Q: The target is N-acetylneuraminate lyase from Streptococcus: MLKNPRVIGVKNSSMPVQDIQTFVSLGGEDHIVFNGPDEQFLGGRLMGARAGIGGTYGAMPELFLKLNQLIADKDLETARELQYAINAIIGKLTSAHGNMYGVIKEVLKINEGLTIGSVRSPLTPVTEEDRPVVEAAAALIRETKERFL

The starting minibinder is: GYYVEIIRDPDTGISFPLYVKDEETGEVLQQFFAIFDQPVTVSNVRTETDDDGRITDVEMEVDGIPVELELRYNN

In silico complex, binder last:
């Protein structure tokens, strides 16, 4: 019976917005649904997800916080434009050969001056082959911040 | 092994960086963020890992409501 409600959250690009709507509808107030795919943060929140979780937030947390604010303020035209811009950034980040966390660290090094120690990991390393993509993503993040922040 | 730290951002109260760290070195292996629609309290954080040591599931309570997140990574 539903006396012990279950909370379902999925962090991954495989959970479309209609699944979020379904989980929210079935769960009601006793559930917190998370939006997993970073590229659909706006859609997930509009369908009732009360949170988002994502890795690419780490490259540009201010942009996702701004998007969250625009949704709360019901400025949906601007929210859509920002989501499109975020998705362009994510497209750059995901086009790298190296692992996503490594790519994000390199972007933060460029944009924020952060130096995070080397990672001994089974993940694919970030190499010089990725440098043009890393620099492009870093630049696009800076440009997007100028447009929306 | 690995462990998770979840830290409340004191400036916003809605942003929670989540770090996956190496237990022996303290080195950050992965980072995620959770962003909520309103301020919340997060407690009782627990994790599961795969054979490679990646965090695959994070369980916690958000304002006392149980939450289970399945984390999947693009390789």
């Amino acid at each position: 019976m539903l006396k012990n409600p279950r909370v379902i959250g999925v962090k991954n690009s495989s959970m479309p917005v209609q699944d979020i709507q379904t989980f929210v509808s079935l769960g009601g107030e006793d559930h917190i649904v998370f939006n997993g795919p970073d590229e659909q943060f706006l859609g997930g929140r509009l369908m009732g997800a009360r949170a988002g979780i994502g890795g690419t937030y780490g490259a540009m947390p201010e942009l996702f916080l701004k998007l969250n604010q625009l949704i709360a303020d019901k400025d949906l035209e601007t929210a859509r434009e920002l989501q499109y811009a975020i998705n362009a950034i994510i497209g750059k980040l995901t086009s790298a050969h190296g692992n996503m966390y490594g790519v994000i660290k390199e972007v933060l090094k460029i944009n924020e001056g952060l130096t995070i120690g080397s990672v001994r990991s089974p993940l694919t390393p970030v190499t010089e082959e990725d440098r043009p993509v890393v620099e492009a993503a870093a630049a696009l993040i800076r440009e997007t911040k100028e447009r929306f922040l | 092994g690995y462990y998770v730290e979840i830290i409340r951002d004191p400036d916003t109260g809605i942003s929670f960086p989540l770090y996956v760290k190496d237990e022996e070195t303290g080195e950050v292996l992965q980072q995620f963020f959770a962003i909520f629609d309103q301020p919340v309290t997060v407690s009782n954080v627990r994790t599961e890992t795969d054979d490679d040591g990646r965090i695959t599931d994070v369980e916690m309570e958000v304002d006392g409501i149980p939450v289970e997140l399945e984390l999947r990574y693009n390789n």

A: All structures here are computer models, and every effect on binding is predicted from them rather than measured.

Q: Would you keep the binder edit L29→V or drop it?

A: Either way; predicted binding hardly shifts. In the binder's third strand, L29 only grazes target Y101, R120 and S121, while the shorter valine rests against R120. That brings no clear advantage, so the starting design remains the incumbent, the best design so far.

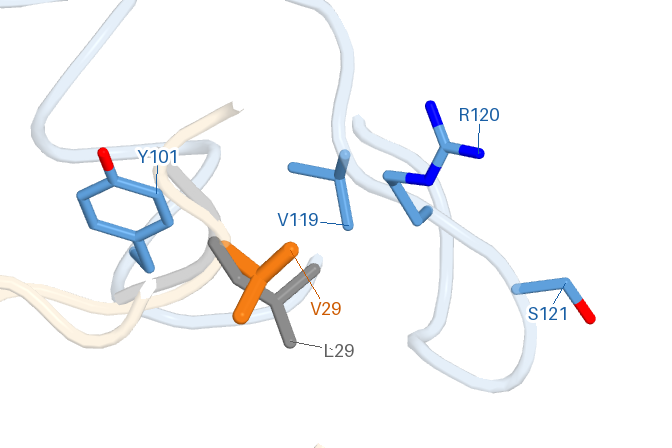
L29→V, with the old side chain gray, the new one orange, and target Y101, V119, R120 and S121 blue. Each close-up shows one of several predicted models, with close polar atoms joined by dashes; the description keeps to bonds found in a majority of the models.

Q: Does the I35→L + V62→I + E70→M mutant gain or lose affinity?

A: It loses predicted affinity and is dropped. Leucine at 35 keeps the backbone hydrogen bond to target G52 but trades target L65 for F41. Position 62 lies against target I32 as before. M70 touches target I8, and the backbone bond that E70 made to target K11 disappears. Altered packing or weaker strand pairing could be responsible, but no single edit can be blamed.

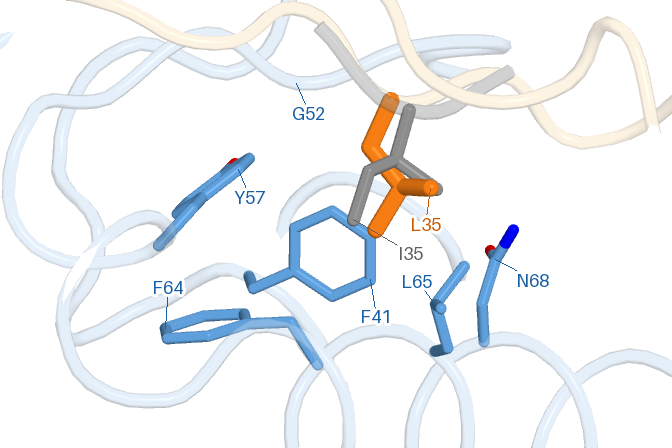
I35→L, with target F41, G52, Y57, F64, L65 and N68.

Q: Any binding benefit from F32→Y?

A: No benefit and no harm are predicted. The binder's F32 sits against target K11 and G54, whereas tyrosine, with its added hydroxyl, only brushes G54. Those ring contacts seem to matter little, and the incumbent stands.

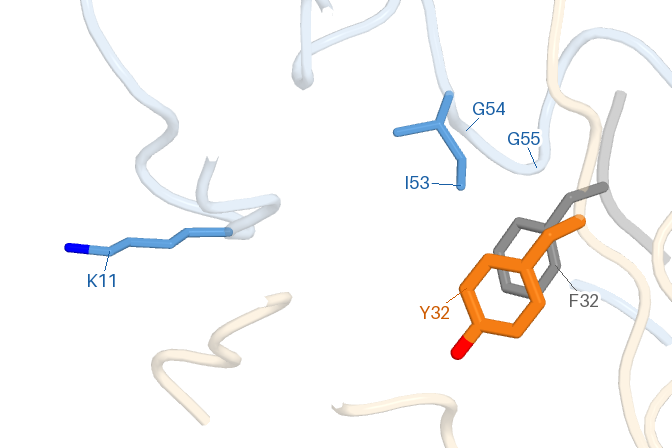
F32→Y, with target K11, I53, G54 and G55.

Q: Would the binder bind better or worse after F33→M?

A: Better, by prediction. This third-strand position keeps its backbone hydrogen bond to target G54 and its contact with target Y57, but now reaches target P61 instead of G58. A flexible, nonpolar methionine may follow this helical surface more closely than a rigid ring. Elsewhere, binder E27 meets target S118 and binder I14 leaves target L65. This mutant becomes the incumbent.

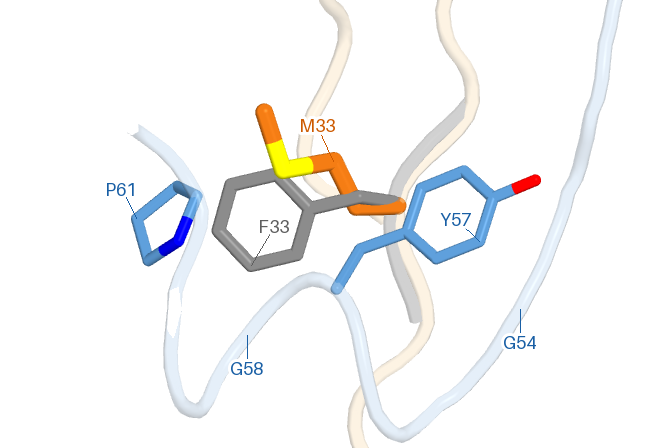
F33→M, with target G54, Y57, G58 and P61.

Q: After R72→S, does the binder bind more or less avidly?

A: Apparently neither; modelled binding looks unchanged. The loop arginine leans on target K11, which the small serine scarcely reaches. That contact appears dispensable, though with nothing gained, R72 stays.

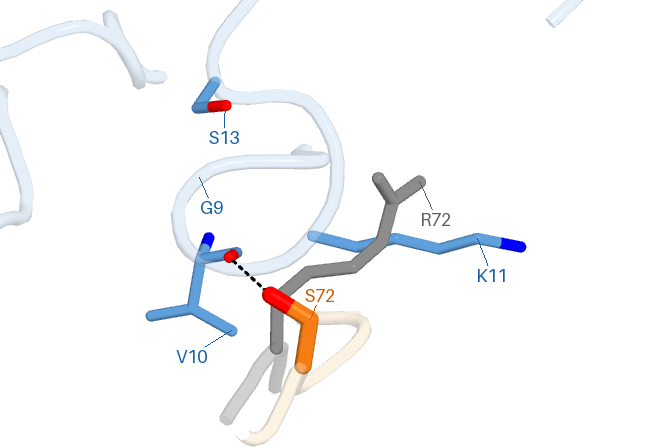
R72→S, with target G9, V10, K11 and S13.

Q: With M33 in place, would you keep F32→Y or drop it?

A: It makes little difference to predicted binding. The ring stays on target G54 and swaps I53 for G55. Binder D52 picks up target P122 and L123, and binder M60 meets target F34, but binder V28 and Q31 both leave target Y101. These changes may cancel out, and the incumbent keeps F32.

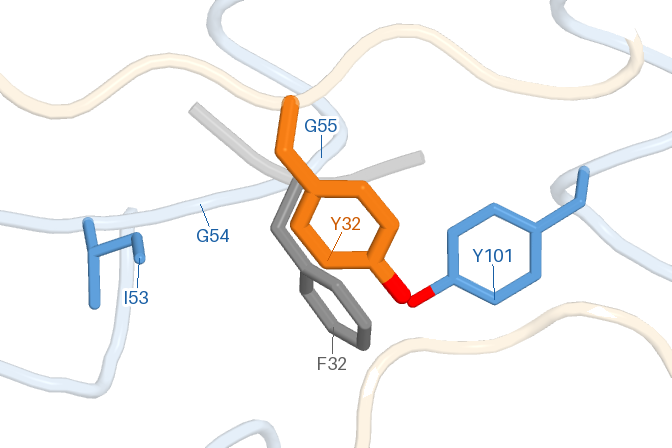
F32→Y, with target I53, G54, G55 and Y101.

Q: Does the I35→F mutant lose or gain affinity?

A: It loses a great deal of predicted affinity, so I35 stays. Isoleucine nestles among target Y57, F64, L65 and N68. Phenylalanine holds the first three and the backbone bond to target G52, but loses N68, while binder M33 comes away from target P61. The ring is probably too bulky for this spot, however well its nonpolar character suits the neighbours.

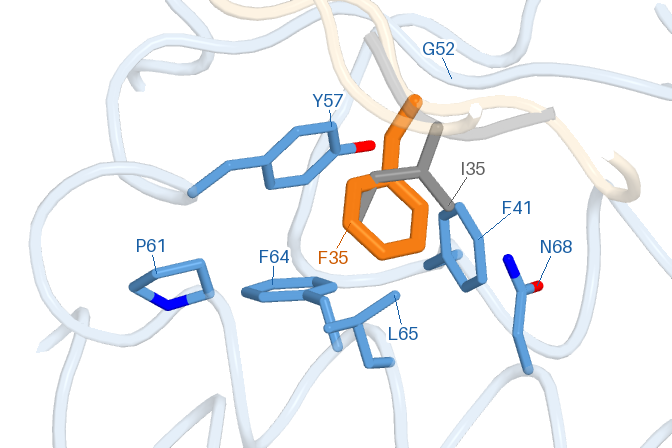
I35→F, with target G52, Y57, P61, F64, L65 and N68.

Q: Any binding benefit from L29→V + F32→Y + Q38→R?

A: Yes, a predicted benefit, and all three edits enter the incumbent. The binder shifts on the target. Position 29 leaves target P122 for G117, S118 and V119, and its backbone hydrogen-bonds to target K105. Position 32 again trades target I53 for G55. In a loop, Q38 hardly reached target R50, and R38 now puts a positive charge near it, which would normally be unfavorable.

Target R120 also gains a salt bridge with binder D22 and a hydrogen bond from binder Y2 to its backbone. The new placement may explain the improvement, but no one edit earns the credit: the first two were neutral alone, and Q38→R has no separate test.

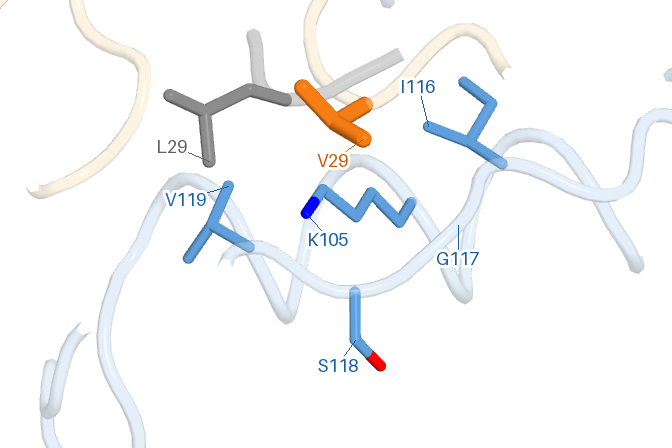
L29→V, with the old binder laid onto the new pose beside target K105, G117, S118 and V119.

Q: Would the binder bind better or worse after V29→L + M33→P + D51→E?

A: Far worse, the predictions say, and the incumbent stands. No reliable placement emerges, so the new contacts are unknown. All three original residues make hydrogen bonds through their backbones: V29 to target K105, M33 to target G54 and D51 to target S121. Proline is a natural suspect because it disrupts strand pairing, though this mutant cannot isolate it.

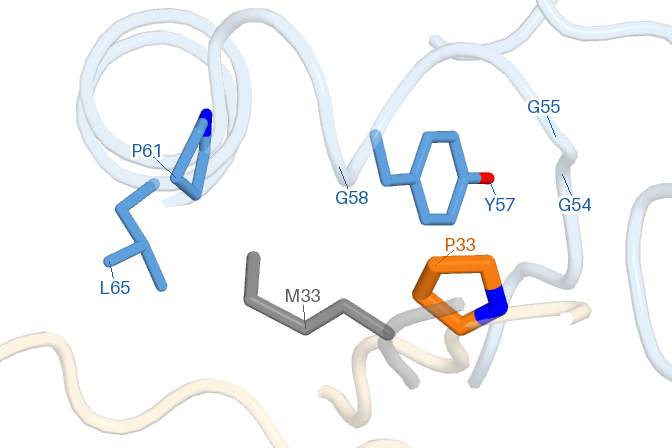
M33→P, with target G54, Y57, P61 and L65.

Q: After Q30→F, is binding more or less avid?

A: Neither, as far as the predictions show. Both side chains lie against target Y101 from the third strand, and an aromatic partner seems to offer nothing extra there. Binder L69 and L71 add contacts with target G9 and K11, respectively, without evident benefit. Q30 stays.

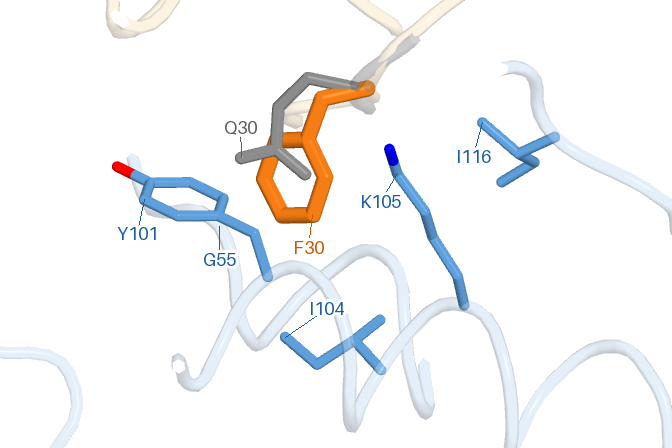
Q30→F, with target Y101, I104, K105 and I116.

Q: Would you keep R38→P or drop it?

A: Drop it; predicted binding suffers badly. Proline removes the like charge beside target R50, and binder D37 even gains a salt bridge to target R45. However, binder I14, L18 and V29 lose their respective contacts with target L65, I53 and S118. Proline's constrained backbone may bend the loop at a cost that outweighs any electrostatic relief.

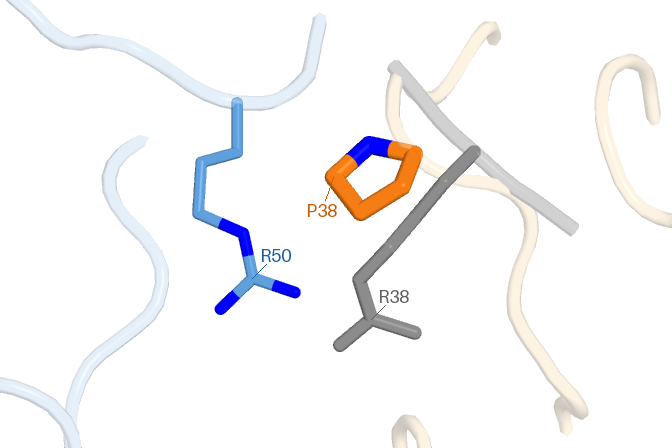
R38→P, with target R50.

Q: Does the Q30→P mutant gain or lose affinity?

A: Affinity is expected to fall, so Q30 remains. Proline touches target I116 in place of Y101. Binder Q31 takes over Y101, but binder Y2 loses its hydrogen bond to target R120, and binder I14 and L18 lose packing. Since phenylalanine is tolerated here, the likely problem is proline distorting the strand, more than the absence of glutamine.

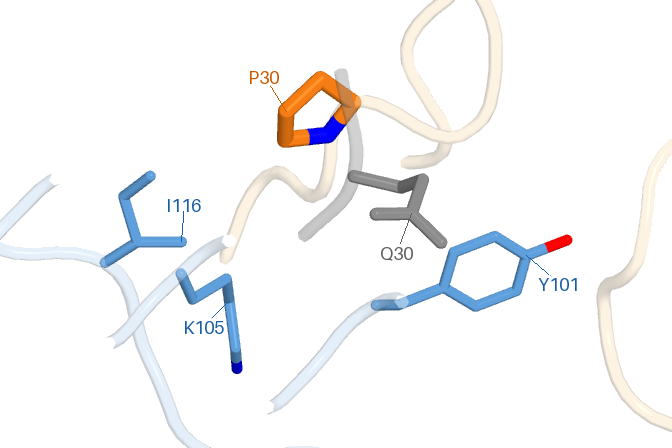
Q30→P, with target Y101, K105 and I116.

Q: Any binding benefit from M33→P alone?

A: None. It is a severe predicted liability and is discarded. Again the binder finds no dependable position on the target, and this time one edit suffices. Proline lacks the backbone NH used in strand pairing, so it probably disrupts the link to target G54, besides giving up methionine's reach to target Y57 and P61.

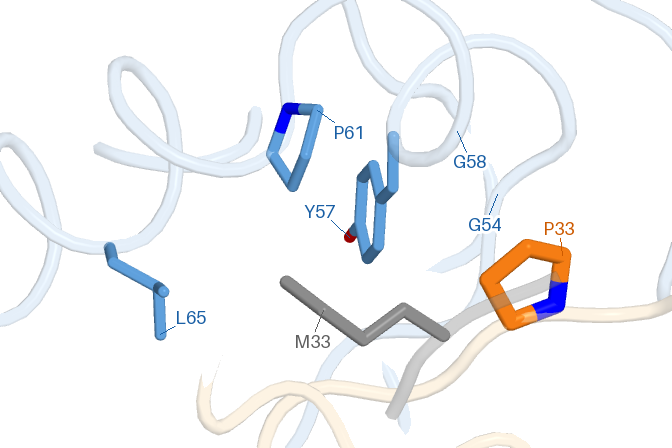
M33→P, with target G54, Y57, G58, P61 and L65.

Q: Would the binder bind better or worse after P17→N?

A: Better, according to the models, and this becomes the incumbent. Position 17 lies in the second strand, and neither residue touches the target consistently. Yet the binder shifts: its V28 and Q31 regain target Y101 and its Y32 meets target I53, while a few contacts go, including the bond from binder Y2 to target R120. Direct contacts don't explain the gain; removing a proline may let the binder's own sheet settle into a better shape.

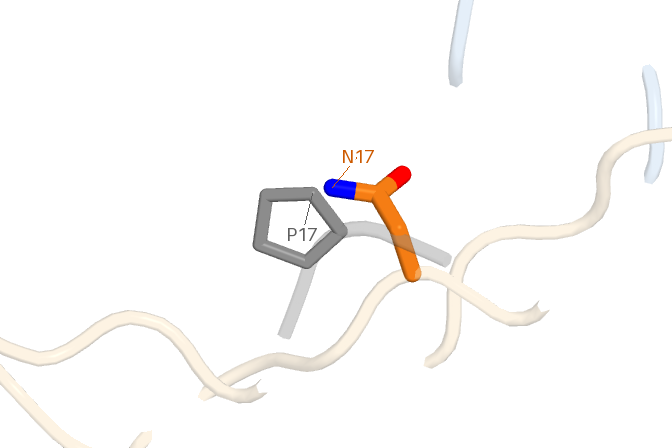
P17→N, with no target residue close enough to be drawn.

Q: After M33→L, does the binder bind more or less avidly?

A: Less avidly, the prediction suggests, so M33 stays. Methionine now spans target Y57, P61 and L65. Leucine keeps the backbone bond to target G54 but contacts only Y57 and G58, just as the original phenylalanine did. Both miss target P61, which suggests that methionine's long, unbranched shape is what suits this patch.

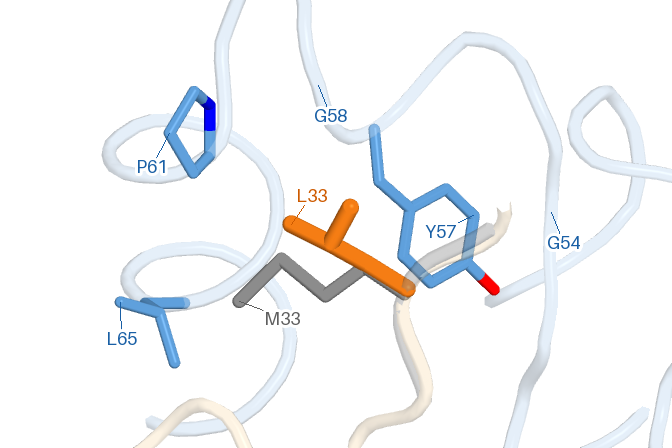
M33→L, with target G54, Y57, G58, P61 and L65.

Q: On this incumbent, would you keep R72→S or drop it?

A: Either way; computed binding stays about level. Arginine now rests on target N12, while serine makes no lasting contact, and binder V67 slips off target I32. The arginine again seems to contribute little, and the incumbent is unchanged.

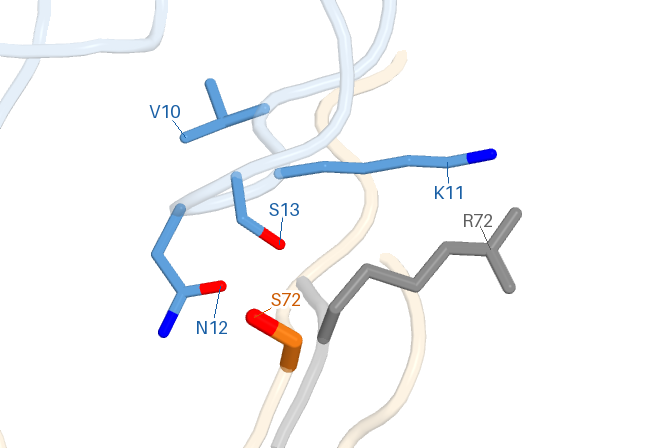
R72→S, with target V10, K11, N12 and S13.

Q: Does the L69→S mutant lose or gain affinity?

A: It loses affinity in the models and is set aside. In the sixth strand, L69 presses against target F34, whereas serine touches target V7 instead. Binder Y32 also leaves target I53, and binder I65 leaves target I32. A small polar side chain probably leaves this hydrophobic patch poorly covered.

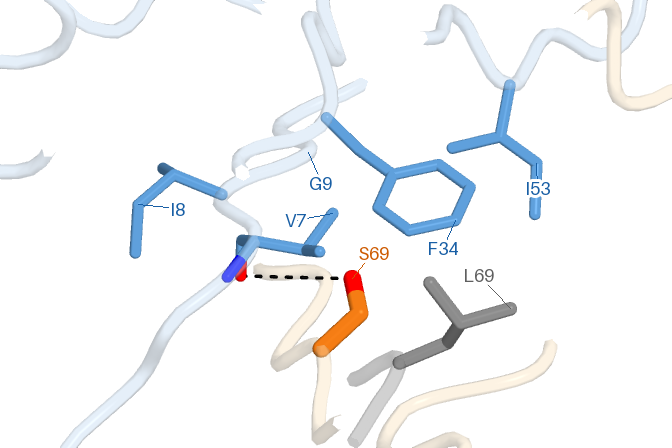
L69→S, with target V7, I8, G9, F34 and I53.

Q: Which design comes out best overall?

A: The incumbent carrying P17→N + L29→V + F32→Y + F33→M + Q38→R. It is predicted to bind far better than the start, and its interface is modelled with confidence.

Its sequence is: GYYVEIIRDPDTGISFNLYVKDEETGEVVQQYMAIFDRPVTVSNVRTETDDDGRITDVEMEVDGIPVELELRYNN

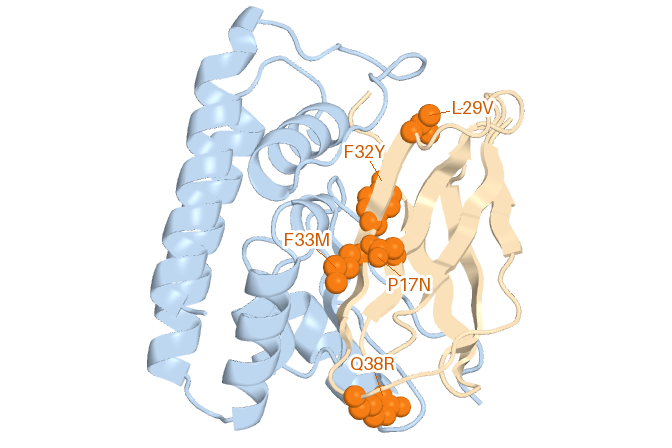
The final complex, with the target pale blue, the binder pale orange, and side chains that differ from the start as orange spheres.

Q: What does this target want from a binder?

A: The predictions favor a strand and adjoining loop that pair with the target's backbone, joining binder positions 33, 35 and 37 to target G54, G52 and R50. Position 33 does best with flexible methionine, reaching target Y57, P61 and L65. Position 35 suits isoleucine, set among target Y57, F64, L65 and N68.

They also favor nonpolar cover over target I32 and F34, supplied by binder F36, V62, I65, V67 and L69, though only L69 is tested alone. Binder positions 30, 32 and 72 are more forgiving, and position 17, away from the interface, prefers asparagine to proline.

The things to avoid in the binder are proline at 30, 33 or 38, leucine or phenylalanine at 33, a bulky ring at 35, and a small polar residue at 69.